# Editing a nanobody against Paenibacillus DinB

How can a binder cover exposed hydrophobic side chains while also satisfying the acidic and basic ones beside them? That is the problem posed by a patch of helix and loop on the damage-inducible protein DinB from Paenibacillus. Shielding a leucine from water is generally favorable, whereas shielding a charge is costly unless a polar partner replaces the water.

Target sequence: MELLLKQYDYIRRTREILFSYCEQIKNVEYITEVKQFGQGAIRGTHFHVAECYAFWLGEFGMGRPCGWREEMIADVAAMRRLFTEVDVLVHEFLERYALNIDIPVEGQFKGYKYAATPLWLFTHTVTHEFHHKGQIATMGRMIGYPPPDLDLIMTNGVVEDNL

Starting nanobody: QVQLQESGGGLVQAGGSLRLSCAASGTEGDIGPAGWYRQAPGKERELVASITREKNTYYADSVKGRFTISRDNAKNTVYLQMNSLKPEDTAVYYCAVAVLKRSGRYSLSLYWGQGTQVTVSS

All structures and outcomes here are computed predictions, with no binding measurements behind them. Residues are numbered sequentially along each chain, without an antibody numbering scheme.

At the start, the binder's P33, Y37, S50 and L110 gather around target L99, while its third binding loop, CDR3, reaches target M1, L5, H91 and E95. Each candidate edits the binder and is compared with the working design, the best so far, which it replaces only by ranking better.

## Candidate 1: G to R at position 32, P to H at position 33, L to F at position 108

What happens when two CDR1 residues and one CDR3 residue grow?

Result: The candidate ranks far worse. Originally, binder G32 grazes target E95, P33 rests on E95 and L99, and L108 on M1 and E95. The edited nanobody cannot be placed reliably. Crowding around target E95 is plausible, but no single edit can be blamed.

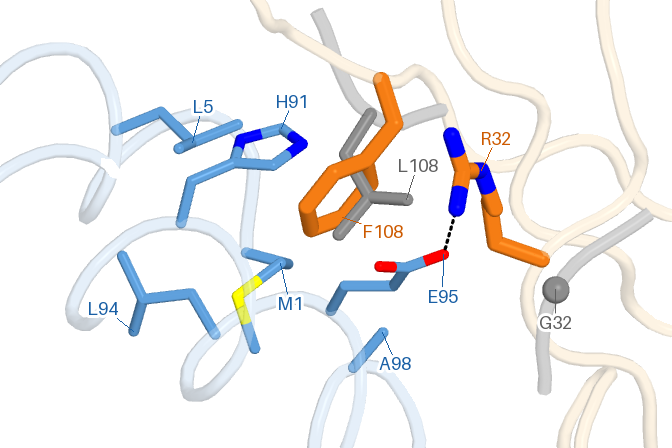
L to F at position 108 and G to R at position 32 near target M1, L94 and E95, with old side chains gray, new ones orange and target residues blue. Throughout, dashed lines are the polar contacts of just the one model drawn; the discussion ignores those that don't recur across predictions.

## Candidate 2: R to G at position 105, Y to F at position 106, L to S at position 108

How does CDR3 respond to giving up a charge, a phenolic hydroxyl and a leucine?

Result: The calculation strongly disfavors it and finds no dependable pose. Binder R105 had paired with target D9, Y106 had covered L5 and H91 and hydrogen-bonded to the H91 backbone, and L108 had touched M1 and E95. The edits disturb all these anchors together, so their costs cannot be separated.

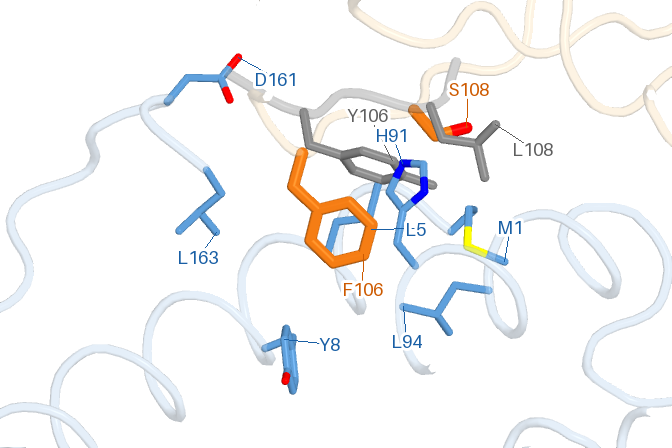
Y to F at position 106 and L to S at position 108 near target M1, L5 and H91.

## Candidate 3: N to S at position 56, Y to W at position 106, L to V at position 110

What follows from a larger CDR3 ring, with shorter side chains in CDR2 and CDR3?

Result: This candidate ranks better, and all three edits enter the working design. Binder W106 still lies against target L5 and H91, without tyrosine's bond to the backbone. V110 keeps the contact with target L99, and S56 only brushes target R96, where N56 had rested.

Elsewhere, binder L108 gains target L94, while binder R102 and R105 lose their salt bridges to E95 and D9. Improved hydrophobic fit may outweigh the polar losses, though no edit is isolated.

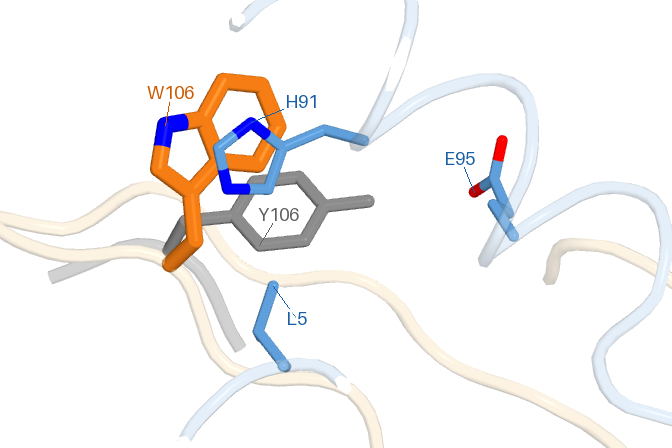
Y to W at position 106 beside target L5, H91 and E95.

## Candidate 4: P to S at position 33

How does a small hydroxyl side chain compare with proline in CDR1?

Result: Serine gives a better predicted binder and is carried forward. Proline had lain against target E95, R96 and L99. Serine stays against R96 and hydrogen-bonds to the backbone of E95 and R96. Binder T52 also settles onto R96, and binder E54 pairs with target R64. Proline has no hydrogen-bond donor, so serine probably suits these backbone groups better.

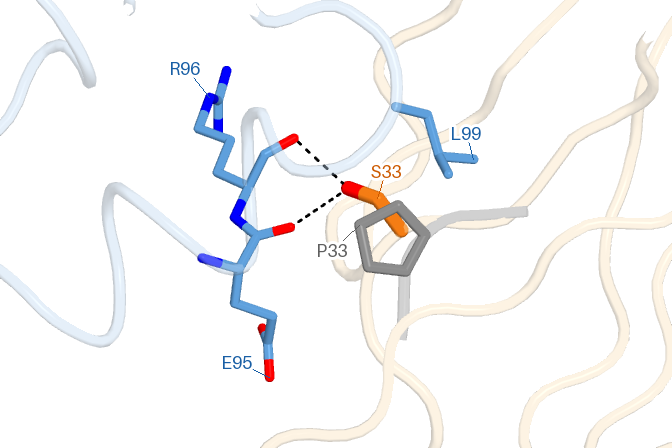
P to S at position 33 beside target E95, R96 and L99.

## Candidate 5: E to D at position 54

Does the length of this CDR2 acid matter?

Result: Aspartate outperforms glutamate in silico and joins the working design. Binder E54 had salt bridges with both target R64 and R96, whereas D54 keeps only R96. The contacts alone do not explain the gain, although a shorter side chain may sacrifice less freedom when it pairs.

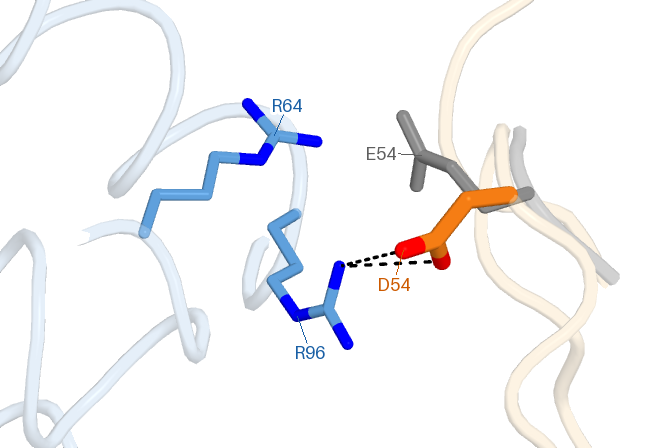
E to D at position 54 with target R64 and R96.

## Candidate 6: L to R at position 100, R to E at position 102, W to L at position 106

What comes of rearranging CDR3's charges and replacing its tryptophan?

Result: By the model, the candidate is less likely to bind. Binder L100 had rested on target H91 and E95; R100 hydrogen-bonds to the first and forms a salt bridge with the second. E102 loses a faint contact with target V88. L106 keeps target H91 and trades V88 for Y8, R12 and D87.

The backbone of binder S107 also bonds to target H91, but binder S33 no longer presses against target R96. That loss, or the cost of burying charge, may outweigh the new contacts.

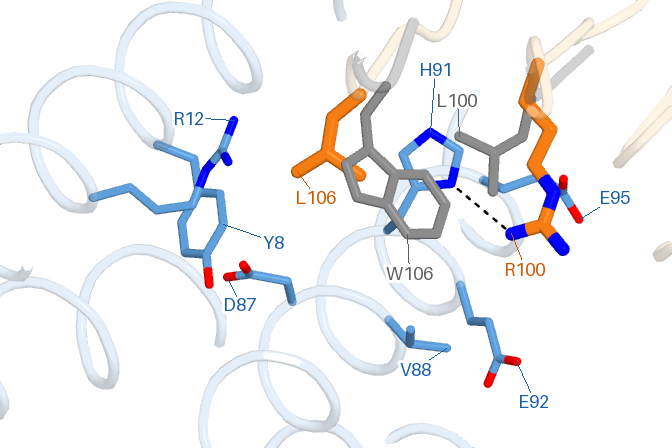
W to L at position 106 and L to R at position 100 among target Y8, R12, D87, H91 and E95.

## Candidate 7: R to Y at position 53, L to Y at position 100, R to D at position 102

How do two tyrosines and an acid fare across CDR2 and CDR3?

Result: They make a far poorer predicted binder, with no trustworthy placement. Previously, binder R53 paired with target E95, L100 touched H91 and E95, and R102 skimmed V88. Tyrosine cannot replace a salt bridge and may be too bulky at position 100, but neither explanation is tested alone.

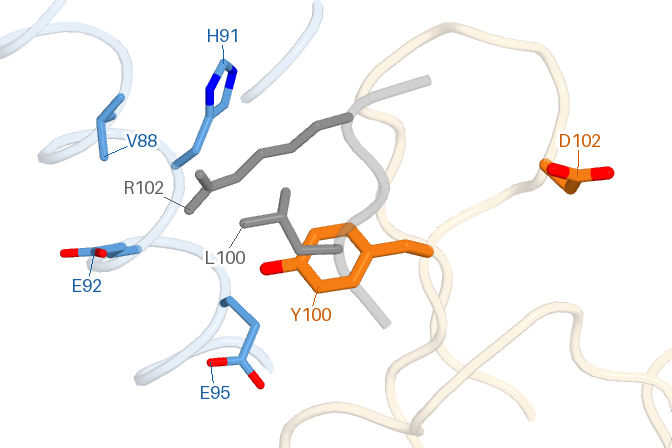
L to Y at position 100 and R to D at position 102 near target V88, H91 and E95.

## Candidate 8: L to H at position 100

What does a polar ring do in place of this CDR3 leucine?

Result: It ranks worse. Histidine keeps leucine's contact with target H91 but loses E95, while binder S50 gains a hydrogen bond to target N100. The rigid ring may fit less well against this stretch of helix.

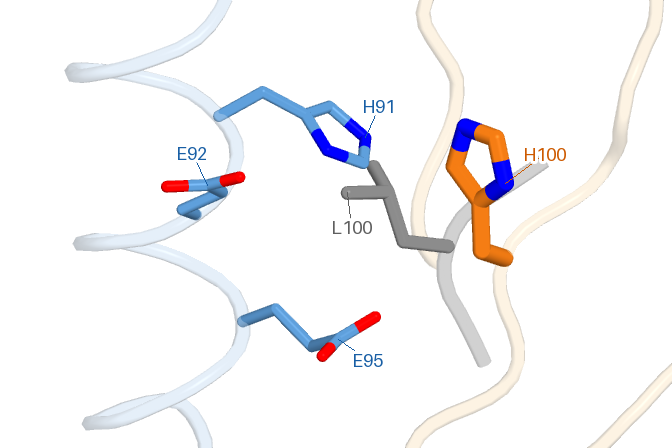
L to H at position 100 beside target H91, E92 and E95.

## Candidate 9: A to F at position 34

How does a phenyl ring compare with a methyl group here in CDR1?

Result: Phenylalanine underperforms in silico by a wide margin. Like alanine, it hardly reaches target L99. Meanwhile, target R96 loses its hydrogen bond and packing with binder S33 and its salt bridge with binder D54. The added bulk seems to disturb neighboring loops without providing useful contact.

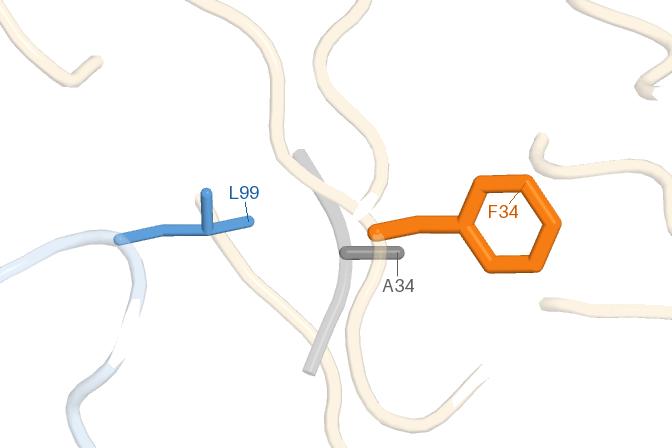
A to F at position 34 near target L99.

## Candidate 10: G to Y at position 32

What is the effect of an aromatic residue replacing this CDR1 glycine?

Result: The model finds binding far less likely. Glycine lies at the edge of target E95, and with tyrosine no reliable pose emerges. Arginine here accompanied the same outcome in candidate 1, suggesting that the loop needs glycine's small size or backbone freedom.

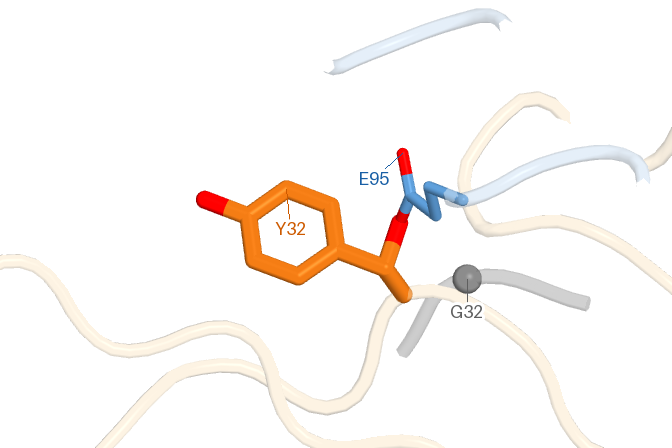
G to Y at position 32 near target E95.

## Candidate 11: A to R at position 98

What happens with a long, positive side chain at the base of CDR3?

Result: It is heavily disfavored by the calculation. Binder A98 had only brushed target E95 and the target's own A98. The nanobody now adopts a different pose, with R98 forming salt bridges to target D149 and D151 and lying against I153 and M154. Arginine probably does not fit the original interface, and its new partners do not compensate.

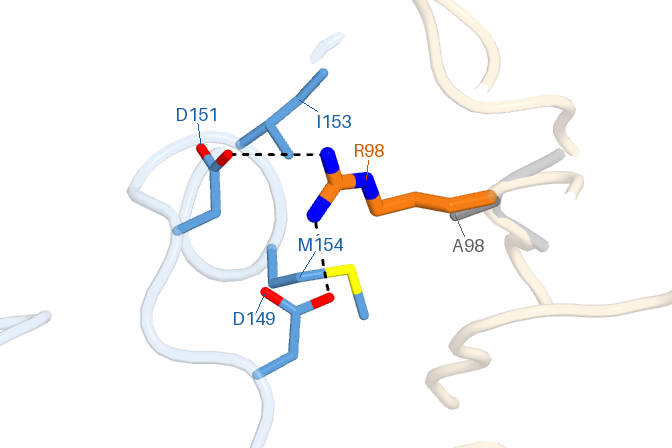
A to R at position 98, with the old binder laid onto the new pose, near target D149, D151, I153 and M154.

## Candidate 12: R to N at position 102

Does neutralizing this CDR3 residue change the prediction?

Result: The ranking is about the same, so R102 stays. Arginine only skims target V88, and asparagine has no lasting contact. Its early salt bridge to target E95 disappeared in candidate 3, so there is apparently little to lose.

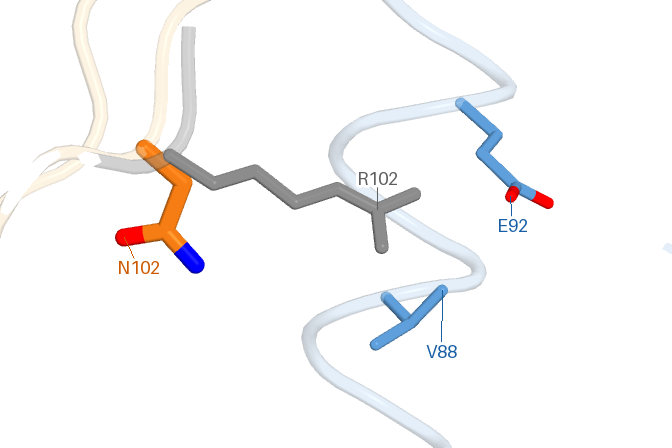
R to N at position 102 near target V88 and E92.

## Candidate 13: D to N at position 54

How does an amide compare with the acid in CDR2?

Result: The amide makes a poorer predicted binder. Binder D54 has a salt bridge with target R96, whereas N54 holds no steady contact. The two are nearly the same size, and glutamate also paired with R96, so negative charge is probably what matters.

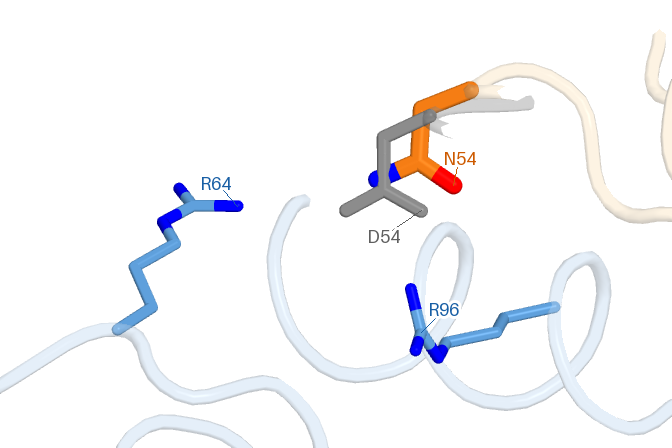
D to N at position 54 with target R64 and R96.

## Candidate 14: T to V at position 52, S to N at position 56, L to I at position 108

What do modest changes of shape and polarity do in CDR2 and CDR3?

Result: Together they rank far worse, leaving the pose uncertain. In the working design, binder T52 rests on target R96, S56 now hydrogen-bonds to it, and L108 sits among target M1, L94 and E95. Removing hydroxyls near the arginine or moving leucine's branch point could each spoil a close fit; the cause remains unresolved.

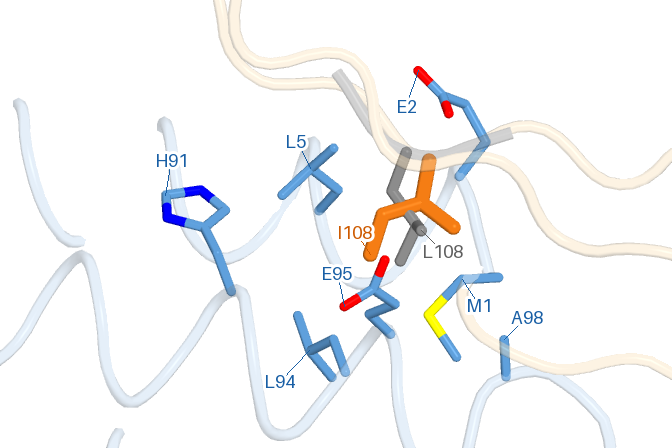
L to I at position 108 among target M1, L94 and E95.

## Candidate 15: S to Y at position 107

What does another aromatic ring in CDR3 do?

Result: The calculation has no clear preference, and serine stays. Both residues make only glancing contact with target L5, so the ring appears to add little to the interface.

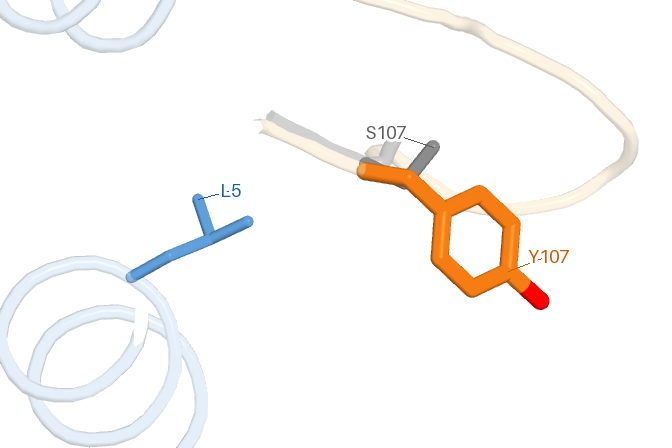
S to Y at position 107 near target L5.

## Candidate 16: L to S at position 100

How does a small polar residue fare at this CDR3 position?

Result: It performs about equally in silico, so leucine is retained. Serine exchanges packing against target H91 and E95 for a hydrogen bond to E95, and binder W106 loses target V88. The bond may offset the lost packing, a compensation at E95 that histidine did not offer.

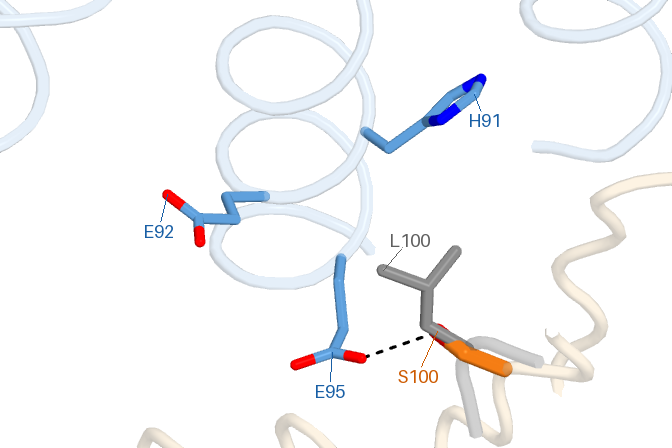
L to S at position 100 beside target H91, E92 and E95.

## Candidate 17: W to T at position 106

What follows from shrinking this CDR3 tryptophan?

Result: Binding is about as likely, by the model, and the working design is unchanged. Tryptophan touches target V88 and H91, while threonine keeps only H91. The large ring therefore seems dispensable here, which cautions against crediting it for candidate 3.

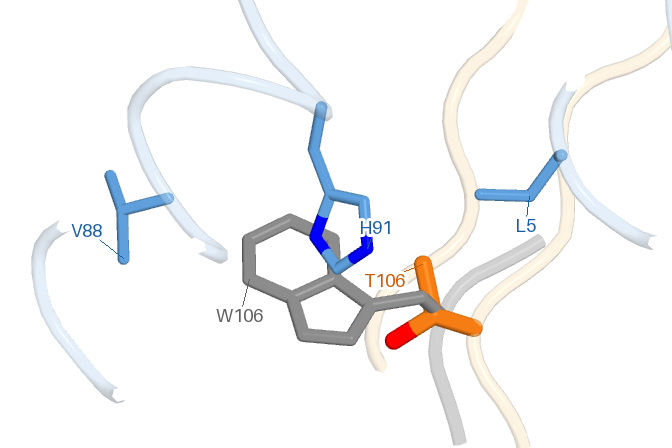
W to T at position 106 near target L5, V88 and H91.

## Candidate 18: S to A at position 50

Does removing this CDR2 hydroxyl matter?

Result: The two designs rank about level, and serine remains. It lightly touches target L99 and N100, while alanine grazes only L99. The hydroxyl apparently contributes little.

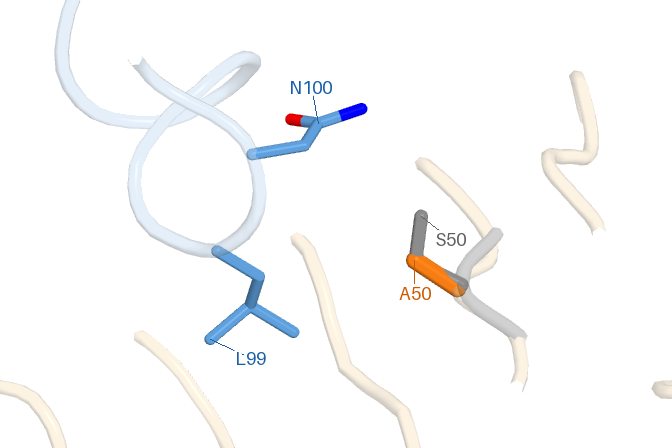
S to A at position 50 near target L99 and N100.

## What the predictions favor

The best design overall is candidate 5, which ranks far better than the start and has a confidently predicted interface. It carries P to S at position 33, E to D at position 54, N to S at position 56, Y to W at position 106 and L to V at position 110.

Final sequence: QVQLQESGGGLVQAGGSLRLSCAASGTEGDIGSAGWYRQAPGKERELVASITRDKSTYYADSVKGRFTISRDNAKNTVYLQMNSLKPEDTAVYYCAVAVLKRSGRWSLSVYWGQGTQVTVSS

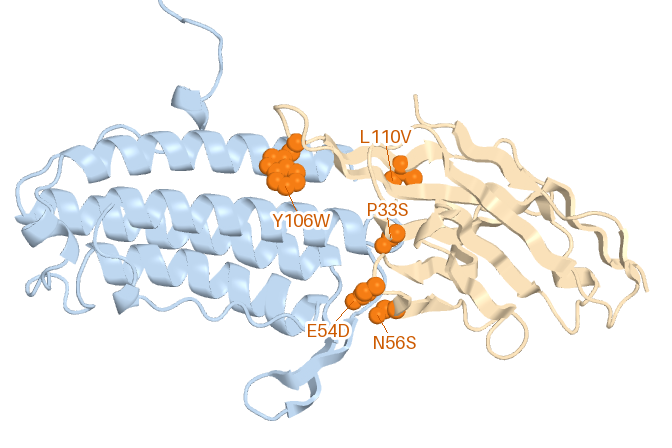
The whole final complex, with the target pale blue, the binder pale orange and side chains that differ from the start as orange spheres.

The predictions favor compact polar residues around target R96: serine at binder position 33 to bond with its backbone, and an acid at 54, preferably aspartate, to meet its charge. Binder T52 and S56 complete that setting and R53 pairs with target E95, though these three were changed only in combinations.

Hydrophobic contacts flank this polar center. Binder Y37, L47 and A96 cover target L99, with Y37 also bonding to its backbone. Binder Y58 meets target I103, and binder L108 meets target M1 and L94. None of these was edited alone.

The model is more permissive at binder positions 50, 102 and 107, and accepts leucine or serine at 100 and tryptophan or threonine at 106. It favors keeping binder positions 32, 34 and 98 small, avoiding histidine at 100, and preserving the negative charge at 54.